The starting design is a 71-residue helical minibinder that lays its first two helices against a Nitrosopumilus output domain-containing protein from Thermococcus. All structures and outcomes described here come from prediction, and none from a binding experiment.

Target sequence: MKAELNRALIVATAKELLSQFGPHFLPTLEAYLRAKYNATLEIAGEDPAKFYRAVEELFGEFGASMFFYNLLMELHLKPDKRDKETVIALLKKFAGVEDGE

Starting binder sequence: SRFEVFRNQLKVSLEFFRRASRLLTAEVIREDIEFLKREFESLGDYDEDEEETFNEYMDEIYEVLREVERR

Predicted complex (target, then binder):
């Protein structure tokens, strides 16, 4: 229950942030995910590592770092560091895809 | 500053246009250019150096547009 809610919240928040960058970022990322990964934006909650990779491939290292920092802040997760591994770990924990620690 | 935040948006937008250009049409890029212009104007308190930086980013984005138009 909570994990599924948290996954949906990741997806909804990502959609909102992409729309704030400009009118076409969200549709373009959705098309990219479909074409390259046979996936939808739901992957943001289901497989955060793969989602990070897709965003990084399309937005570059800087764009991905900025996007995910803002995403974590909107989710009130307040990362200690902005590095990829820290961001992915926090998203996995929030989404319930990491058992234990 | 508000401009430093916006400059990061410009950097992300430019890299996005370059990486995703094959997924974009000229019309889409033109719409995003107008969106960025409106965002810049909304800052309200930028100086000449900041405007020059904006124009430099926009020049790069216009280059992507021209490349897409030639396809």

The binder's first helix crosses a largely hydrophobic surface that includes the target's Phe21, Phe25, Leu58, Phe59 and Phe62. Its second helix meets the target's Gly22–Pro23 loop and the neighbouring His24. Each step makes replacements in the best design so far.

The first step combines N8E and F35Y. Binder Asn8 rests on target Phe62 and Met66, while binder Phe35 covers target Phe21, Gly22 and Pro23. The pair underperforms in silico, and the model cannot place the variant reliably. A new charge or hydroxyl may be costly against these nonpolar surfaces.

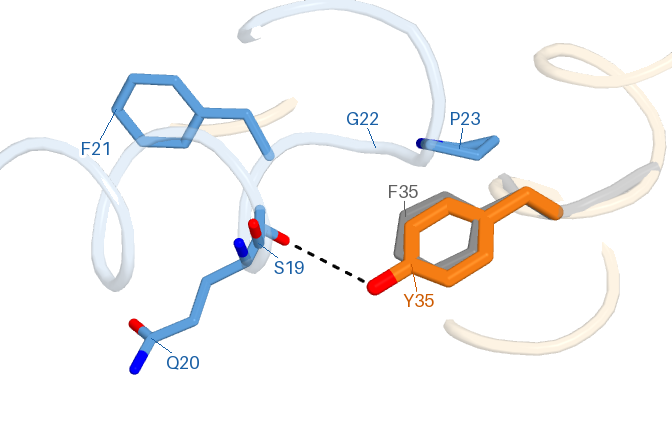
F35Y beside target Phe21, Gly22 and Pro23, with the old side chain gray, the new one orange and target residues blue. In every panel, a dashed line is a polar contact in that particular model; the discussion ignores those that don't recur across predictions.

Next come N8F, at the same contact with target Phe62 and Met66, and V28L, which enlarges a valine lying against target His24. The variant is predicted to bind worse. Its position is uncertain, so no contacts explain why the extra hydrophobic bulk does not help.

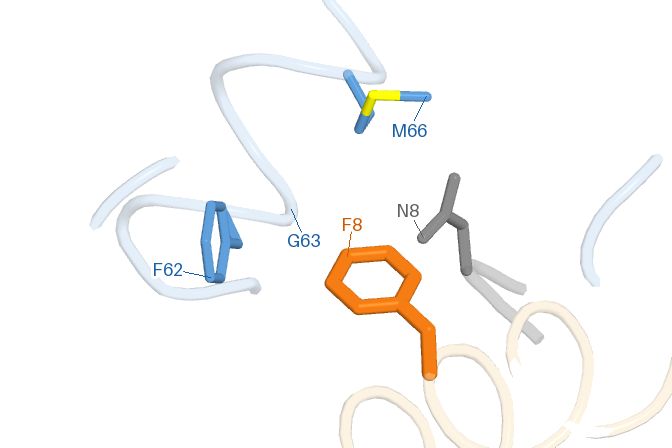
N8F with target Phe62, Gly63 and Met66.

N8D puts an acid where asparagine meets target Phe62, and F35Q puts an amide in place of the ring on the target's loop. This design comes out behind in the prediction, without a dependable pose. Both replacements add polarity, which plausibly suits neither patch.

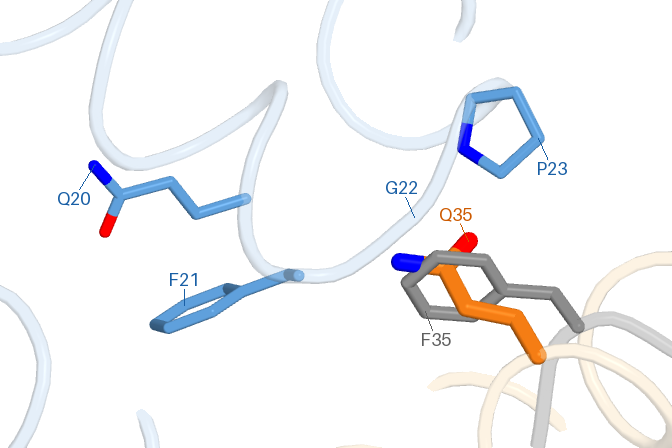
F35Q with target Gln20, Phe21, Gly22 and Pro23.

V12A trims a valine seated among target Phe21, Phe62, Gly63 and Met66, while S13N enlarges a serine that grazes target Phe21 and Phe25. The modelled interface deteriorates and is poorly defined. Altered packing or crowding by the asparagine could be responsible, and this step cannot separate them.

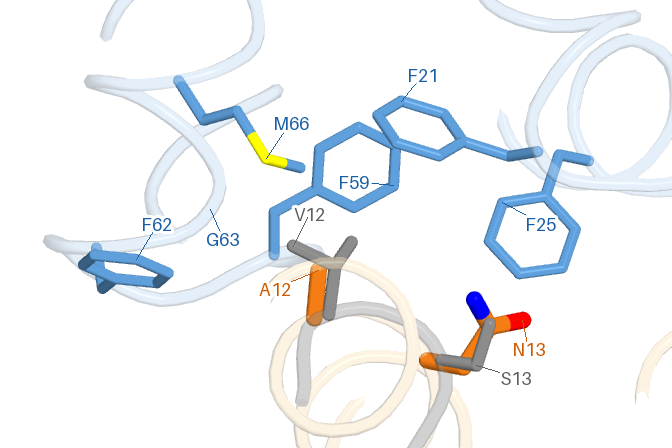
V12A and S13N among target Phe21, Phe25, Phe59 and Phe62.

Binder Phe16 sits among target Phe25, Thr28, Leu58 and Phe59, and binder Glu31 hydrogen-bonds to target His24. With F16Y and E31Q, the design underperforms in silico and has no trustworthy placement. The hydroxyl may be hard to bury, or the neutral amide may be a poorer partner for histidine.

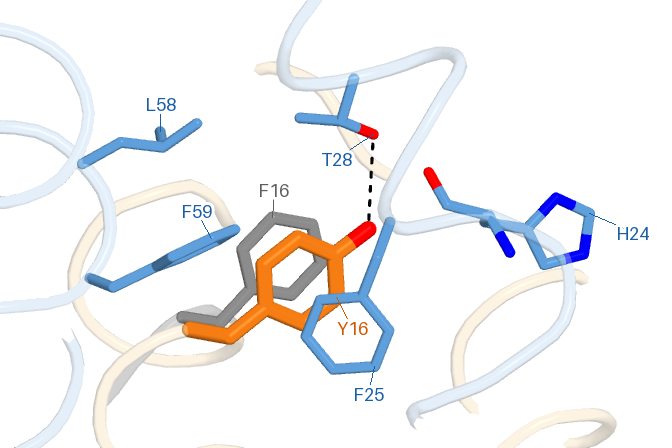
F16Y with target Phe25, Thr28, Leu58 and Phe59.

F16N removes the same ring, and L23I reshapes a leucine that leans on target Thr28 and Tyr32. Predicted binding is far worse. Although the new contacts are unresolved, a small polar residue would probably leave the hydrophobic hollow underfilled.

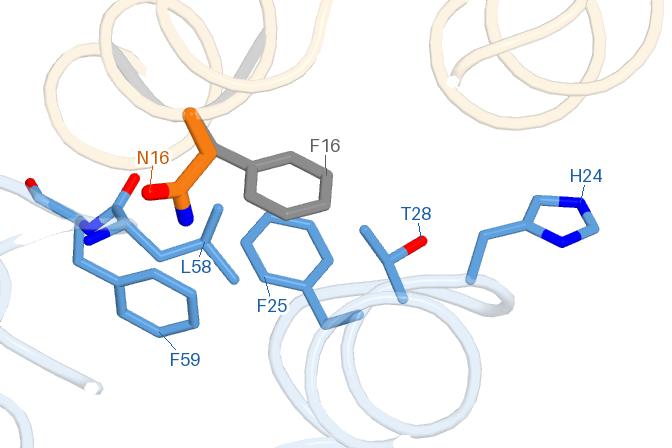
F16N, laid onto the earlier design's pose, near target Phe25, Leu58 and Phe59.

F16Y returns alongside F35I, altering both the ring beside target Phe25 and the ring over target Pro23. The combination falls behind in the prediction, with no settled binding position. Branched isoleucine may cover the loop less well than a flat ring, though the tyrosine could equally be the cause.

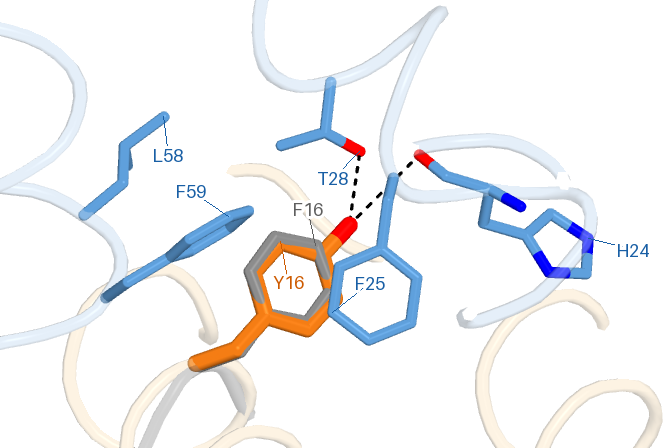
F16Y with target His24, Phe25, Thr28, Leu58 and Phe59.

E15K reverses the charge of a glutamate lying against target Phe59 and Gly60, while F35M exchanges the loop-covering ring for a flexible chain. The modelled interface deteriorates sharply, leaving no reliable contacts to inspect. Altered electrostatics and loss of the rigid aromatic face are both possible reasons.

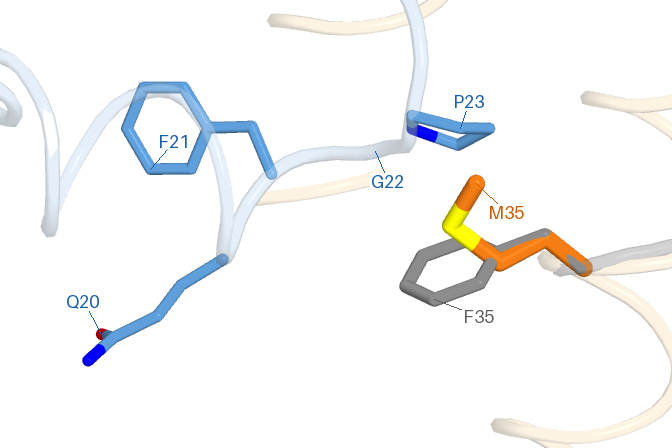
F35M, superimposed on the earlier design's pose, beside target Phe21, Gly22 and Pro23.

N8I makes the side chain on target Phe62 and Met66 nonpolar, and L23T shortens the one on target Thr28 and Tyr32. The result is predicted to bind worse, in an uncertain orientation. Both new residues branch close to the backbone, which may sit awkwardly in the helix.

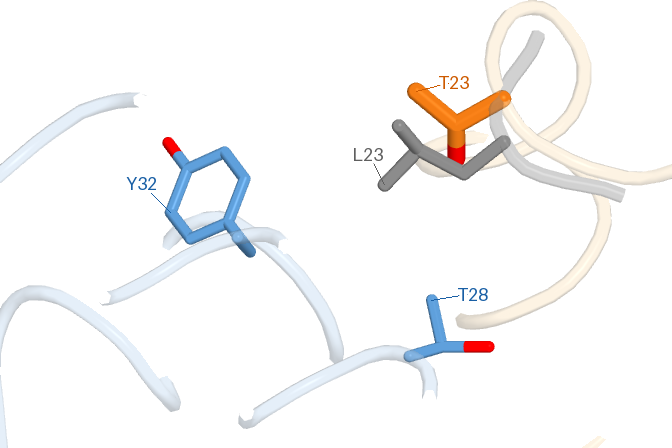
L23T with target Thr28 and Tyr32.

The next step pairs R19G with D32N. Binder Arg19 hydrogen-bonds to the backbone of target Glu57 and lies along Leu58, Phe59 and Gly60, while binder Asp32 touches target Pro23 and His24. The variant underperforms in silico and cannot be placed with confidence. Glycine has no side chain to make that bond and tends to loosen helices, though the lost acid may also matter.

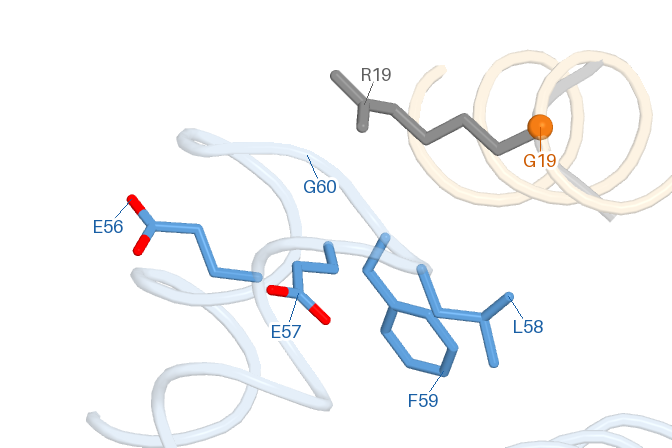
R19G, laid onto the earlier design's pose, beside target Glu56 through Gly60.

R19I replaces that arginine with a hydrophobe, and L24Y enlarges a binder loop residue that only brushes target Thr28. The prediction puts this pair behind, again without a clear pose. Like glycine, isoleucine cannot supply the arginine's hydrogen bond, a possible common cause.

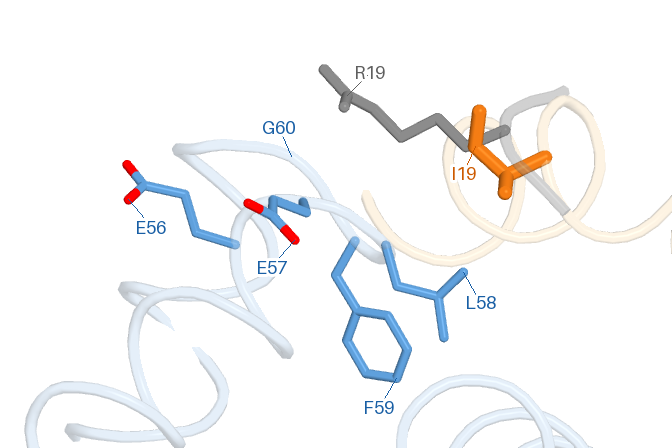
R19I, overlaid on the earlier design's pose, near target Glu57, Leu58 and Phe59.

N8F again replaces the asparagine on target Phe62 and Met66, this time with F35H at the ring covering target Phe21, Gly22 and Pro23. The modelled interface deteriorates, and the starting design remains the best design so far. The new contacts are too uncertain to interpret, but histidine's smaller, more polar ring may be a poorer match for the loop. Every variant altering binder Phe35 has fallen behind, although always with a second replacement present.

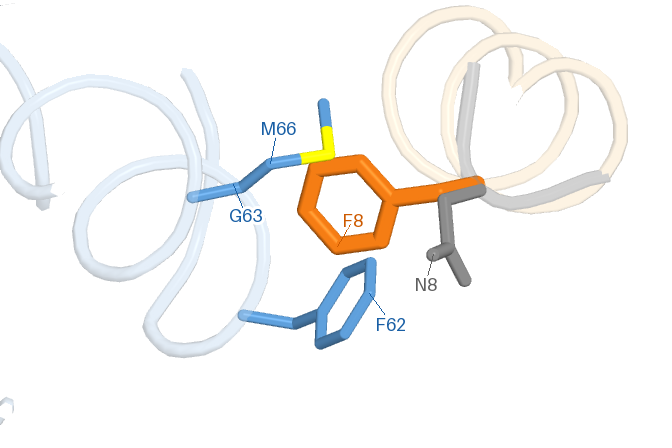
N8F, superimposed on the earlier design's pose, with target Phe62, Gly63 and Met66.

A20N extends an alanine that scarcely reaches target Thr28 and Leu58, and V28E substitutes an acid for the valine against target His24. The modelled interface improves greatly, and both replacements are carried forward. Binder Asn20 rests against target Leu58 and hydrogen-bonds to its backbone, while binder Glu28 keeps the histidine contact. Elsewhere, binder Gln9 shifts its hydrogen bond from the backbone of target Phe21 to that of Gln20, and binder Val12 gains target Phe59. Either the asparagine's bond or another carboxylate near the histidine could explain the gain.

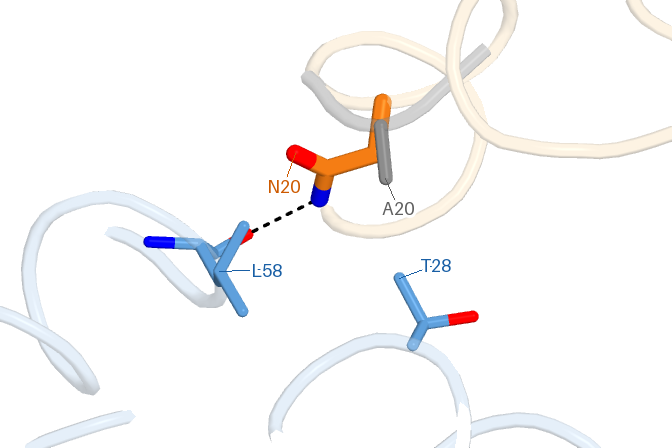
A20N with target Thr28 and Leu58.

V12A is now paired with E39Q. Binder Val12 touches target Phe21, Phe59, Phe62, Gly63 and Met66, whereas binder Glu39 has no lasting contact with the target. This variant outperforms the best design so far in silico, and both replacements are kept. Binder Ala12 retains only target Phe21 and Phe59, but binder Gln39 forms a hydrogen bond to the backbone of target Gln20, and binder Asp32 now reaches target Phe25. An amide can donate a hydrogen bond where a carboxylate cannot, and the smaller alanine may let the helices settle differently. The earlier setback with V12A may therefore have come from S13N or from the different surrounding sequence.

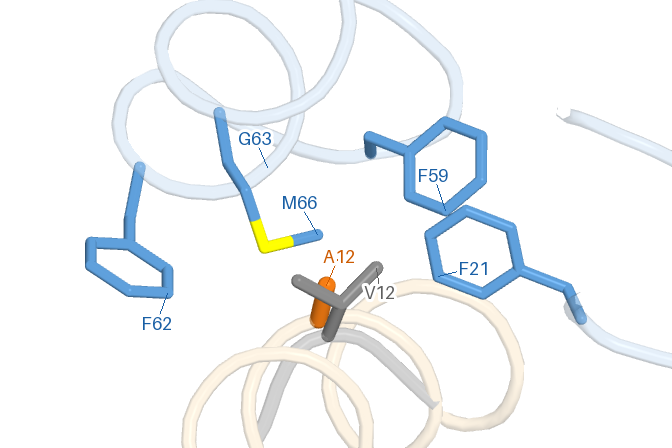
V12A among target Phe21, Phe59, Phe62, Gly63 and Met66.

L23E puts a charge in place of the leucine on target Thr28, and E28G removes the side chain lying against target His24. The design comes out far behind in the prediction, with no reliable placement. Glycine gives up the acid and may weaken the second helix, while glutamate may be ill suited to the leucine's packing role.

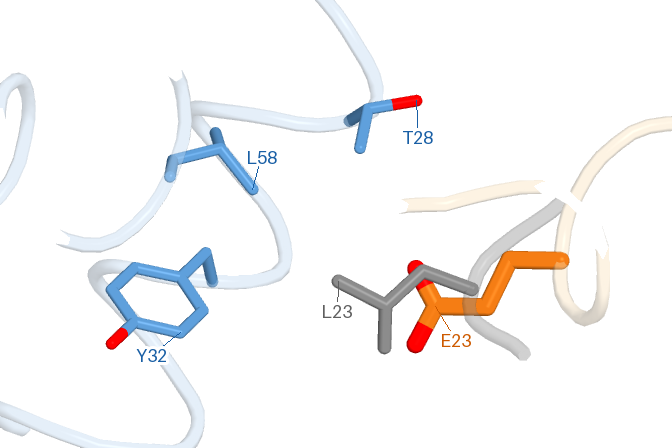
L23E near target Thr28, Tyr32 and Leu58.

V5I and Y57F are conservative replacements in the binder's first and third helices, at residues with no consistent target contact. Predicted binding is essentially unchanged, and neither is kept. The new side chains also fail to engage the target, which probably explains the lack of effect.

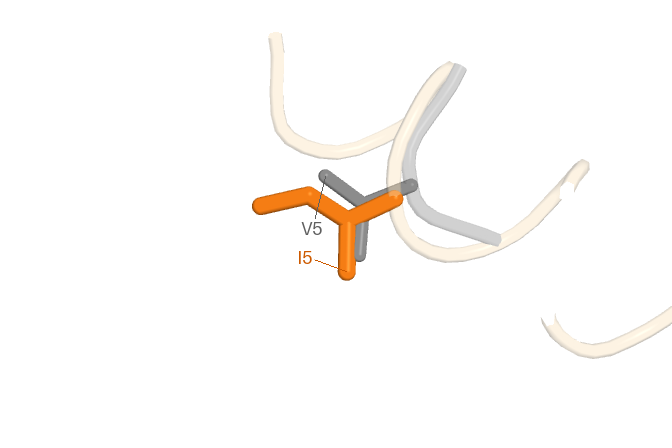
V5I, with no target residue close enough to be drawn.

K11M removes the charge from a side chain resting on target Phe62, and R19L replaces the arginine that bonds to the backbone of target Glu57 and touches Gly60. Together they underperform in silico. Binder Met11 preserves the contact with target Phe62, but binder Leu19 loses the hydrogen bond and only skims target Glu57 through Gly60. The arginine's loss is thus the likelier cause, in keeping with the glycine and isoleucine variants.

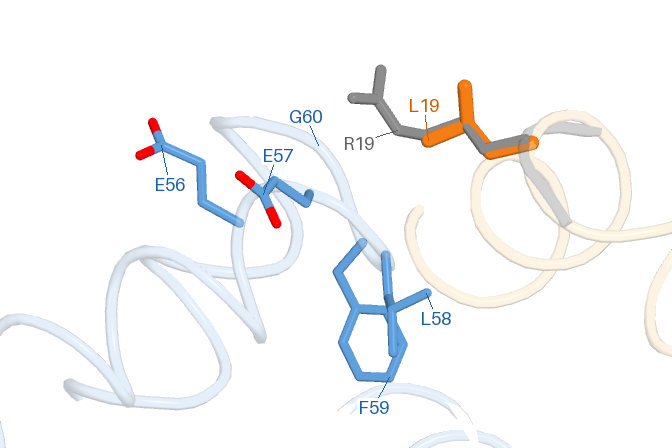
R19L beside target Glu56 through Gly60.

V5I, at a valine with no stable target contact, is next combined with N20A, which removes the asparagine bonded to the backbone of target Leu58. The variant comes out about level in the prediction and is not carried forward. Binder Ile5 remains disengaged, and binder Ala20 only grazes target Thr28 and Leu58. Meanwhile, binder Ser13, Arg19 and Leu23 pick up contacts with target Phe25, Leu58 and Tyr32, respectively. The asparagine's bond appears dispensable here, which points to V28E as the main source of the earlier large gain, although the added packing may be compensating.

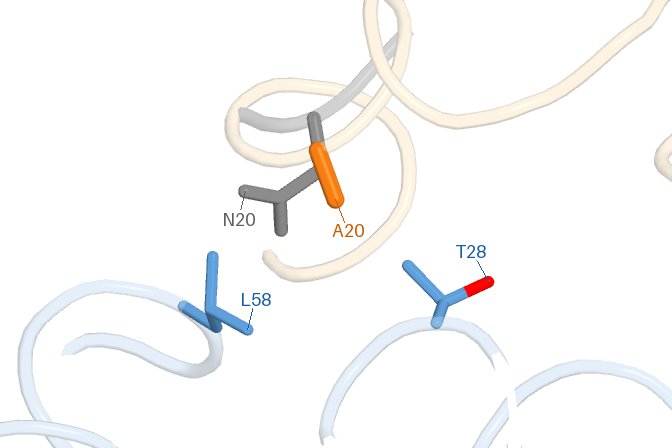
N20A with target Thr28 and Leu58.

F17I replaces a ring that rests on target Phe25, and E28R reverses the charge beside target His24. The variant is predicted to bind far worse, and its position on the target is unresolved. The lost aromatic contact may contribute, but both steps that remove binder Glu28 fall steeply, consistent with a preference for an acid near this histidine.

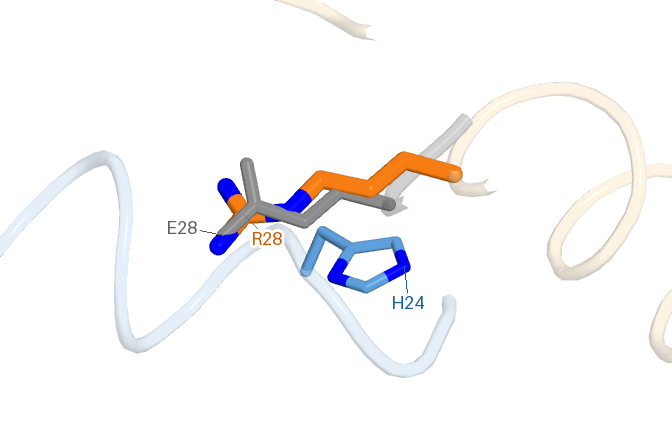
E28R with target His24.

The best design overall carries V12A, A20N, V28E and E39Q. It is predicted to bind far better than the starting design, and its interface is modelled with confidence.

Final binder sequence: SRFEVFRNQLKASLEFFRRNSRLLTAEEIREDIEFLKRQFESLGDYDEDEEETFNEYMDEIYEVLREVERR

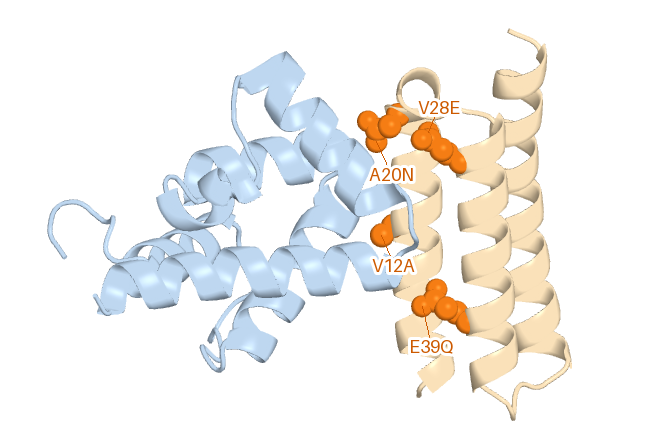
The whole final complex, with the target pale blue, the binder pale orange and the side chains that differ from the start shown as orange spheres.

The predictions favor a binder with a nonpolar centre and well-placed polar groups around it. Phenylalanine appears to suit binder position 16, among target Phe25, Leu58 and Phe59, and position 35, over the target's Gly22–Pro23 loop. Binder Phe17 and Leu23 extend this packing, and alanine suffices at position 12. Around target His24, the favored arrangement is a cluster of acids, binder Glu28, Glu31 and Asp32, with the strongest evidence for Glu28. Hydrogen bonds to the target's backbone complete the modelled interface, from binder Arg19 to target Glu57 and from binder Gln9 and Gln39 to target Gln20. Binder position 20 accepts either asparagine or alanine.

The predictions argue against shrinking the central rings or making them polar, removing or reversing the acids, and replacing binder Arg19 with a residue that cannot reach and bond to the target's backbone. Neither acids nor larger hydrophobes show any benefit at binder position 8. Because every replacement was made as one of a pair, these preferences are inferences, firmest where several steps agree.